Engineer: The target is D,D-heptose 1,7-bisphosphate phosphatase from Pseudomonadota: MPDWMATHMKLLILDRDGVINEDSPDYIKSPDEWIPIAGSLEAMGELSRAGWSLVVATNQSGVARGYYDVQMLNRIHTRMYKAANEAGGHIDAVFFCPHGPEDGCDCRKPLPGMIIDIARRYHMQPTDCIMVGDSLRDLQAIAAAGGHPLLVRTGNGESTEAAGNLPAGTLVFDNLAAVARHLLTHEPMRSAPTAE

The starting nanobody, with both chains numbered sequentially, is: QVQLQESGGGSVQAGGSLKLSCAASGRDSKNLTMGWFRQAPGQDREFVATIYFNGSTNYADSVKGRFTISRDNAKNTGYLQMNSLKPEDTAVYYCAAGSRYSYLPLGNAGYWGQGTQVTVSS

Computed backbone of the complex, before any changes:
Amino acid sequence: MPDWMATHMKLLILDRDGVINEDSPDYIKSPDEWIPIAGSLEAMGELSRAGWSLVVATNQSGVARGYYDVQMLNRIHTRMYKAANEAGGHIDAVFFCPHGPEDGCDCRKPLPGMIIDIARRYHMQPTDCIMVGDSLRDLQAIAAAGGHPLLVRTGNGESTEAAGNLPAGTLVFDNLAAVARHLLTHEPMRSAPTAE
Amino acid sequence: QVQLQESGGGSVQAGGSLKLSCAASGRDSKNLTMGWFRQAPGQDREFVATIYFNGSTNYADSVKGRFTISRDNAKNTGYLQMNSLKPEDTAVYYCAAGSRYSYLPLGNAGYWGQGTQVTVSS
């Protein structure tokens, strides 16, 4: 078991597109365009039942490009939240970056801004954080925070793996269901409730 | 390490106006995304409005055109101007906040105020 799996808290950071739902080169612009990947919602349910907190970190440059506004994004995320709940999963929080590549922000993956904020919210060191993504930017964002990248082959993940140059220590899985199975059979070593 | 303090609640006749304030203090109180939620007796907490660090705003359909969220970054204070108030706006209003990348409408904010009562009489 990798040392990072012995963290004190069960927190999993998920990219949205290509991990939870099908990605689209034309952006996800309405609830009807949000389509779950087979098995992902069920995996989220299994993780939630096992005590994992699930947090989404997503680049949403469609906002900056004018393809949808934050109000439409709210409707899409409401559908995602309800679908996860129906499968027994609970999304504890969503973090998003609305910027385009030229906006000079610090939140757009591969920059680690969202990961650092998530770590702060959950009182974790960034070096203990675990993120699942399908693109190199996801893996680079978590690695830049010092955390642990997990790649899934759904979405762009097969192309990401094939292109190489993955951050050191990246674990690779077929899909989110495989990630869940791995985490649930390799339970983190935790301090007893009296340990700090 | 953020404390949120609401003020400005009270009673008003239907058609009237109120302005709520939410002052943020403590370590990490800079660069927040701020929002407002409300809860009427016997109902779930409902999203009202949020203002993101870039000035973008999001409103629940039930309040669009009547409510305006704003902020003063120098004072670390958010505001909710509520106009054309209706009896169905009666609720406890909670200030909510998260880091500037937080998406608040799902109600999973990192920080919450204790709430301020708004009562609208017919």

Analyst: Every structure and outcome here is predicted by computation, not measured.

Engineer: What does S99K do? In the binder's CDR3, Ser99 hydrogen bonds to the target's Asp117.

Analyst: It comes out behind in the prediction, with no reliable binding pose. Lysine could pair with an aspartate in principle, but it may be too long for a spot where serine already reaches. The starting design remains the baseline.

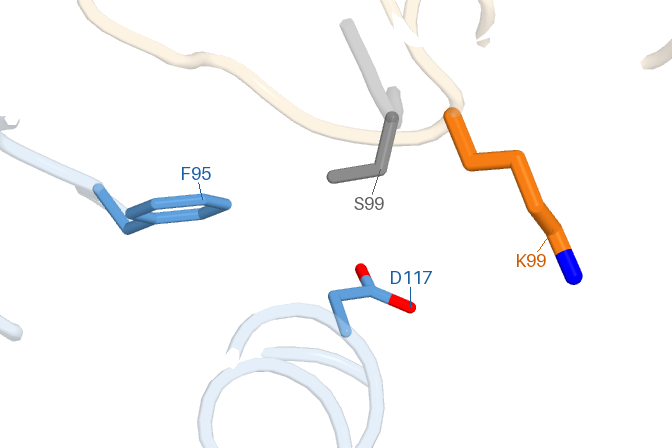
S99K near target Phe95 and Asp117, with the old side chain gray, the new one orange and the target's residues blue. Dashes in these pictures mark polar contacts in a single prediction; the text counts only contacts that most of the models share.

Engineer: And Y101W? CDR3's Tyr101 hydrogen bonds to target Asp106, pairs backbones with Phe96, and lies against Cys107, Gly113, Met114 and Asp117.

Analyst: The predicted effect is negative, and no dependable complex emerges. Tryptophan is bulkier and lacks the hydroxyl, so it probably cannot reproduce tyrosine's fit and polar contact.

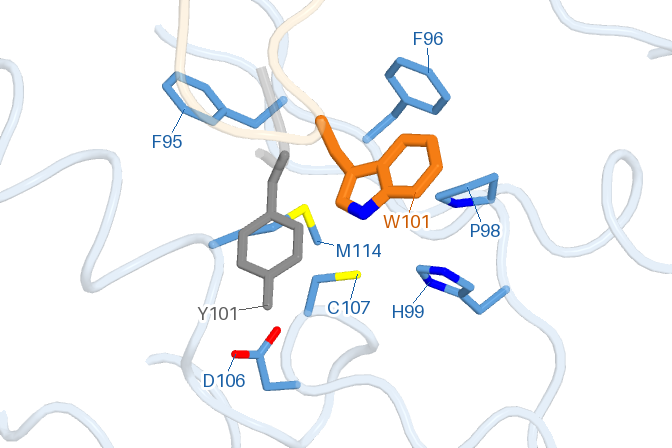
Y101W among target Phe95, Phe96, Asp106, Cys107 and Met114.

Engineer: In CDR2, Tyr52 rests on the target's Val70 and Phe96. How does Y52P fare?

Analyst: It is predicted to be damaging, leaving the pose uncertain. Proline likely gives up the ring's coverage of that hydrophobic patch, and it may also strain the loop.

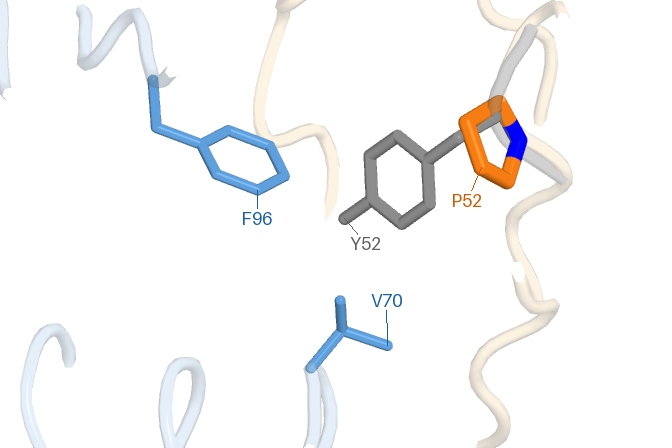
Y52P laid onto the earlier design's pose, beside target Val70 and Phe96.

Engineer: Suppose both tyrosines change, with Y52A at the target's Val70 patch and Y101D near its Asp106 and Asp117.

Analyst: The pair falls behind the baseline, without a trustworthy predicted pose. Alanine offers little surface, and aspartate brings negative charge toward acidic residues. Either could be responsible.

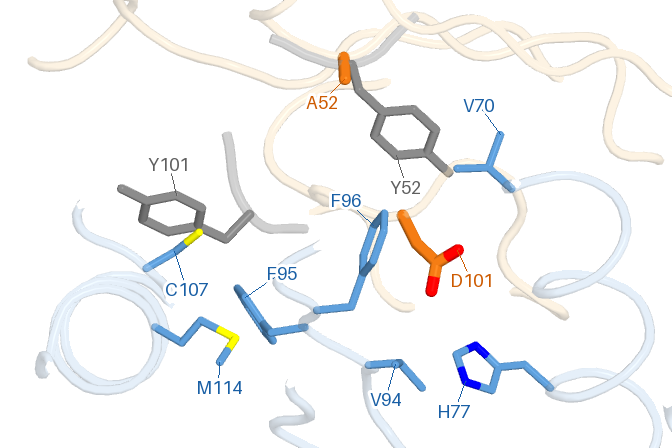
Y52A and Y101D laid onto the earlier design's pose, with target Val70, Phe96, Cys107 and Met114.

Engineer: What about Y59H with S99G? CDR2's Tyr59 only grazes target Gln71, while Ser99 has its bond to Asp117.

Analyst: Together they are predicted to be damaging, and the binder has no clear placement. Glycine removes the hydroxyl and may loosen CDR3, though this variant cannot separate that from the histidine's effect.

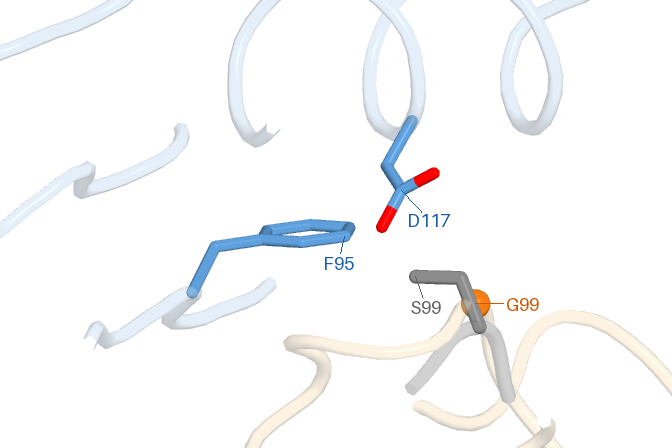
S99G beside target Phe95 and Asp117.

Engineer: Take P105S and G110Y, both in CDR3. Pro105 lies against target Asn74, and Gly110 just brushes Arg121.

Analyst: This variant comes out behind, with no convincing complex predicted. Proline restricts a backbone and glycine permits unusual turns, so either replacement might disturb the loop's shape.

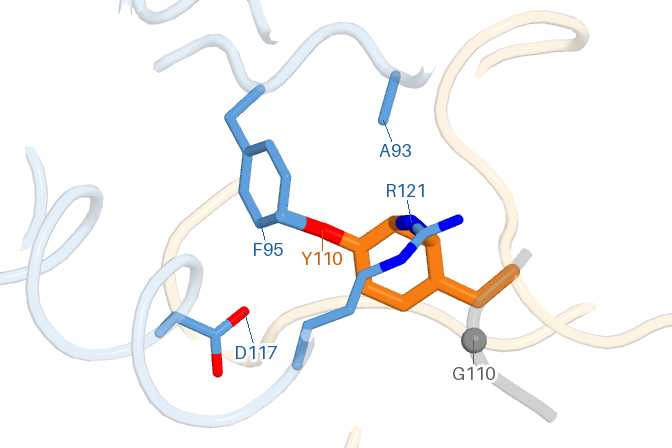
G110Y near target Ala93, Phe95, Asp117 and Arg121.

Engineer: How about Y59G alone, at that faint contact with the target's Gln71?

Analyst: The predicted effect is negative, and the pose becomes unreliable. So slight a contact doesn't explain it. Glycine may make the binder's own strand too flexible.

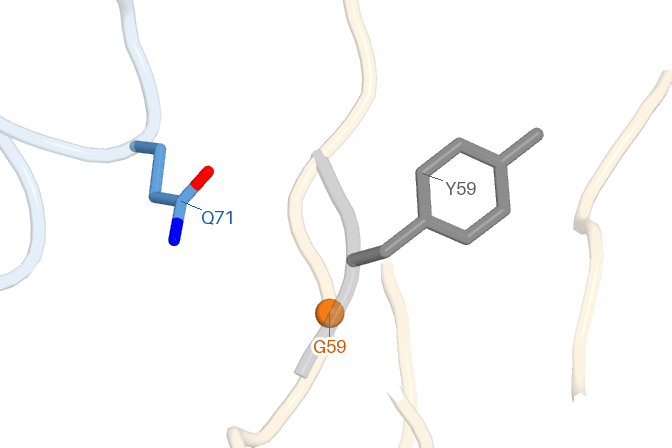
Y59G beside target Gln71.

Engineer: Now D28K with Y101F. CDR1's Asp28 scarcely reaches target Arg120, and Tyr101 has its hydrogen bond to Asp106.

Analyst: They come out behind in the prediction, which settles on no firm pose. Phenylalanine keeps the ring but drops the hydroxyl, suggesting that the bond matters. However, lysine also puts positive charge near an arginine, so the cause is unresolved. The baseline is still the starting design.

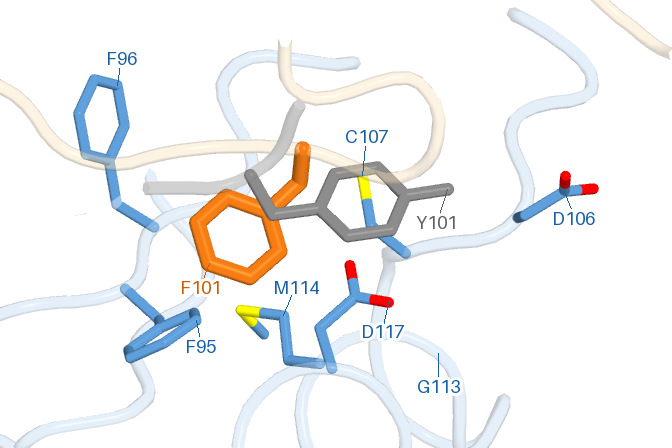
Y101F among target Phe96, Asp106, Cys107, Gly113, Met114 and Asp117.

Engineer: CDR3's Ser102 makes only glancing contact with the target strand at Val94, Phe95 and Phe96. What does S102L do?

Analyst: It is predicted to be advantageous and becomes the baseline. Leu102 settles against target Phe95, probably covering hydrophobic surface that serine left open. The backbone of binder Tyr59 also gains a hydrogen bond to Gln71. The gain comes despite binder Phe53 leaving target His99 and binder Ser99 losing its bond to Asp117.

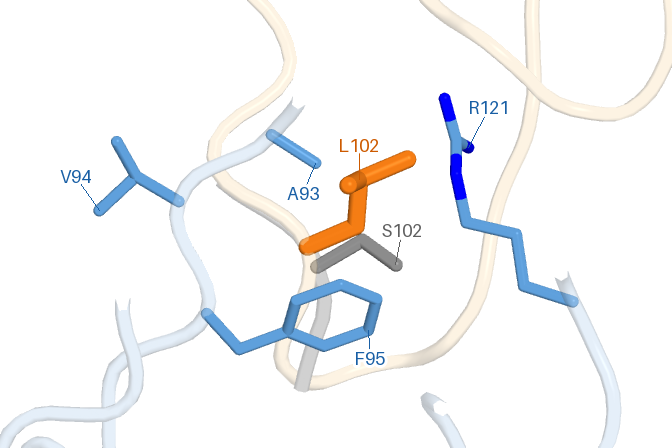
S102L beside target Ala93, Val94, Phe95 and Arg121.

Engineer: With Leu102 now against the target's Phe95, what happens with L102Y?

Analyst: It comes out far behind, and no credible pose is predicted. Tyrosine's long, rigid ring and polar tip may not fit where leucine does. Leucine stays.

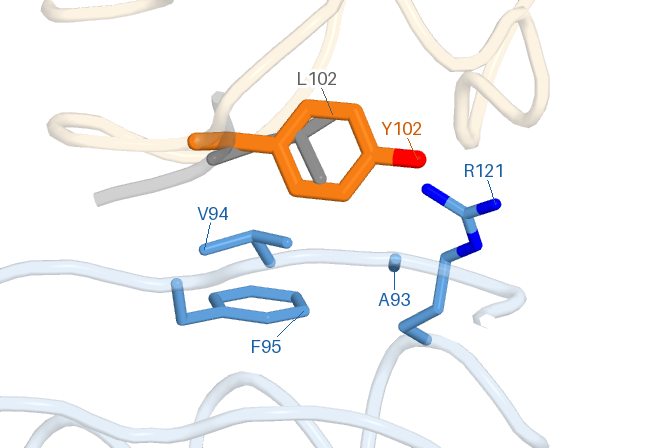
L102Y beside target Ala93, Val94, Phe95 and Arg121.

Engineer: Consider N58A with L106F. In the baseline, CDR2's Asn58 touches target Gln71 and Asn74, and CDR3's Leu106 touches Tyr81 and Ala93.

Analyst: The predicted effect is positive, so both are carried forward. Ala58 sits against target Val70 and Gln71, while Phe106 meets His77, Tyr81 and Val94. A methyl group plausibly suits the valine, and a ring suits the aromatic neighbors, but neither substitution can be credited separately.

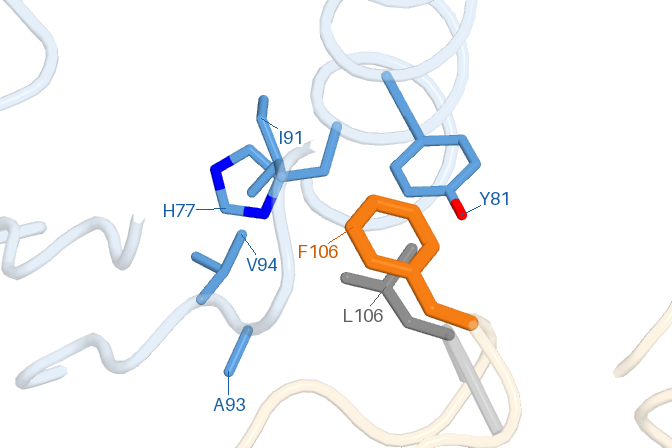
L106F among target His77, Tyr81, Ile91, Ala93 and Val94.

Engineer: What of Y103I? CDR3's Tyr103 hydrogen bonds to target Thr78 and the Asn74 backbone, contacts Asn74, His77 and Val94, and pairs backbones with Val94.

Analyst: It comes out ahead in the prediction and is the new baseline. Ile103 keeps the backbone pairing and nestles against target Val94 and Phe96. Isoleucine favors strand conformations and matches those hydrophobic residues, which may outweigh the lost hydrogen bonds.

Nearby, binder Ser99 regains its bond to Asp117, and binder Tyr101 shifts from target Pro98 and His99 toward Phe95 and Gly113. Binder Arg100 loses a salt bridge to Asp117.

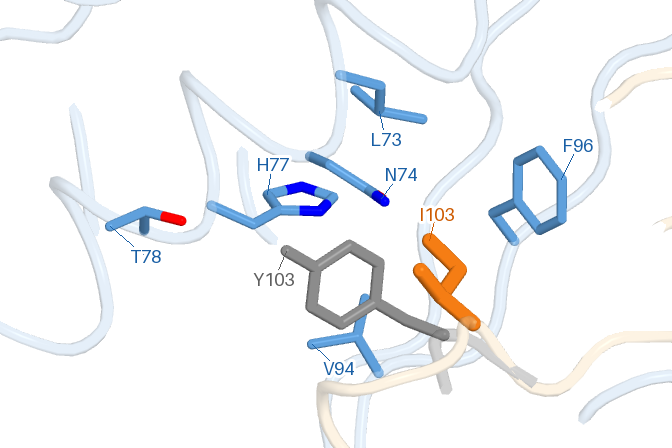
Y103I among target Asn74, His77, Thr78, Val94 and Phe96.

Engineer: And Y101E with I103W? Tyr101 bonds to target Asp106 and touches Phe95, Cys107, Gly113, Met114 and Asp117, while Ile103 lies on Val94 and Phe96.

Analyst: The combination is predicted to be damaging, so neither is kept. Both backbone pairings survive, and Trp103 spreads onto target Val70, Leu73, Asn74 and His77. But Glu101 loses the Asp106 bond and sits close to the like charges of Asp106 and Asp117, and binder Ser99 loses its bond too. Repulsion is a likely cause, although tryptophan's bulk may contribute.

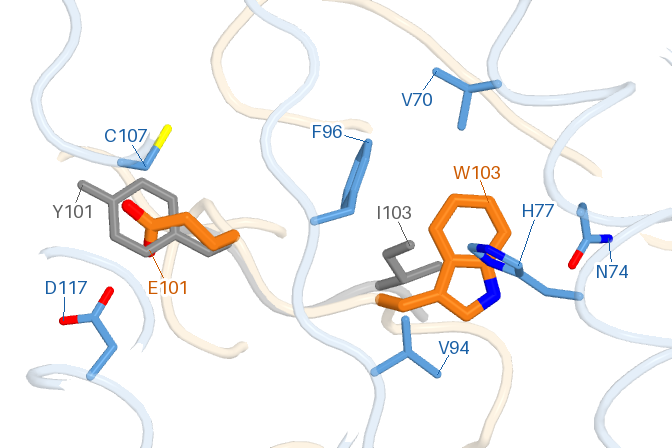
Y101E and I103W with target Val70, Asn74, His77, Val94, Phe96, Cys107 and Asp117.

Engineer: CDR2's Ser56 touches the target's Val70. How does S56V do?

Analyst: The prediction puts it behind, and serine stays. Val56 still touches Val70, but binder Ala58 loses contact with Gln71. An unfavorable approach between binder Lys64 and target Arg75 also disappears, so the contacts give no clear explanation. The branched side chain may nudge CDR2 out of position.

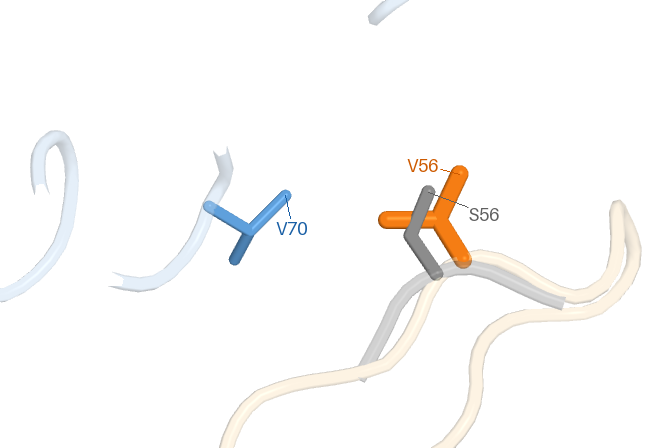
S56V beside target Val70.

Engineer: What about Y59Q, given Tyr59's backbone hydrogen bond to target Gln71?

Analyst: It is predicted to be tolerated, about level with the baseline, which keeps tyrosine. Gln59 makes the same bond, though the binder's framework Lys64 loses contact with Gln71. A bond made by the backbone presumably depends little on the side chain.

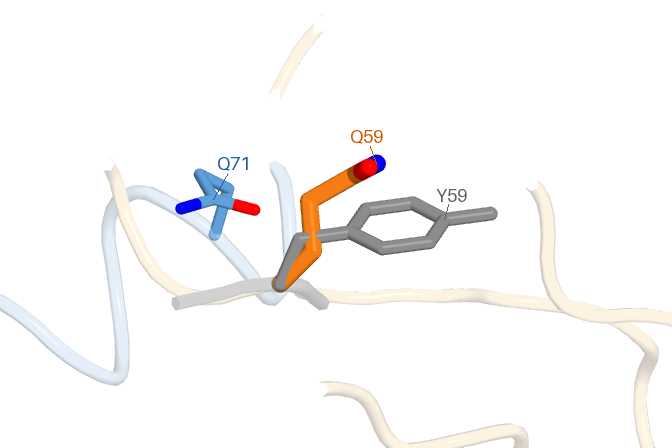
Y59Q beside target Gln71.

Engineer: And Y59H by itself, at that same backbone contact with the target's Gln71?

Analyst: The predicted effect is neutral, and the baseline is unchanged. His59 preserves the bond. That points toward S99G as the trouble in their earlier pairing, although the baseline was different then. Position 59 seems to accept varied side chains, while having none may be harmful.

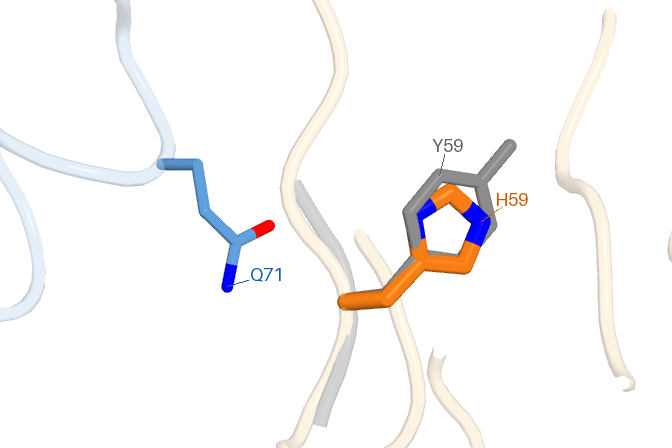
Y59H beside target Gln71.

Engineer: What does L102G do to the binder, where Leu102 rests on target Phe95?

Analyst: It is predicted to be severely damaging, with no reliable pose, and is not kept. Glycine removes the hydrophobic contact and probably loosens the backbone between binder residues 101 and 103, which both pair with the target strand.

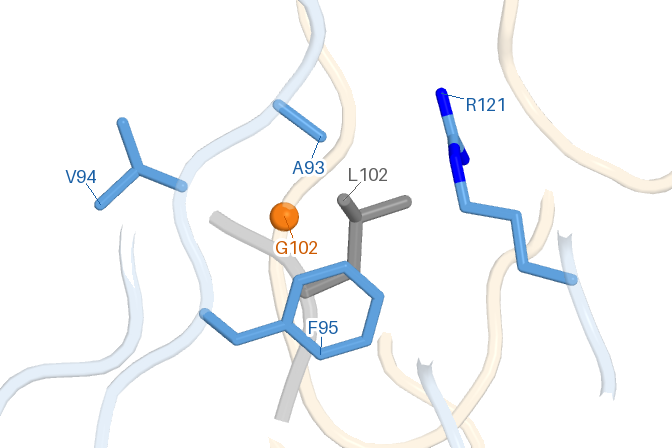
L102G laid onto the earlier design's pose, with target Ala93, Val94, Phe95 and Arg121.

Engineer: Which design is best overall?

Analyst: The one carrying N58A, S102L, Y103I and L106F. It comes out far ahead of the start in the prediction, with a confidently modelled interface: QVQLQESGGGSVQAGGSLKLSCAASGRDSKNLTMGWFRQAPGQDREFVATIYFNGSTAYADSVKGRFTISRDNAKNTGYLQMNSLKPEDTAVYYCAAGSRYLILPFGNAGYWGQGTQVTVSS

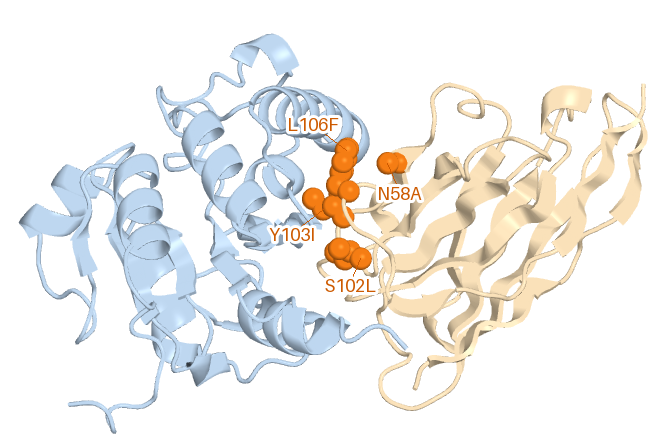
The whole final complex, with the target pale blue, the binder pale orange and the side chains that differ from the start as orange spheres.

Engineer: So what does this target want from a binder?

Analyst: The predictions favor a CDR3 that pairs backbones with the target's Val94 to Phe96 strand and covers it with well-sized hydrophobic side chains. That means leucine at binder position 102 and isoleucine at 103. Phenylalanine at 106, against target His77 and Tyr81, is favored as a pair with Ala58.

Beside that strand, the target's acidic residues are met by polar or positive partners. Binder Tyr101 and Arg100 engage Asp106, and binder Ser99 bonds to Asp117. Every variant replacing Tyr101 or Ser99 falls behind, though most carry another substitution too.

In CDR2, the predictions favor keeping Tyr52 over target Val70 and Phe96, with small residues at 56 and 58. Position 59 binds through its backbone in the model and accepts glutamine or histidine.

They argue against tyrosine at binder position 102, tryptophan at 101, lysine at 99, proline at 52, valine at 56, and glycine at 59 or 102. Less certainly, they disfavor negative charge at 101, glycine at 99, and replacing Pro105 and Gly110 together.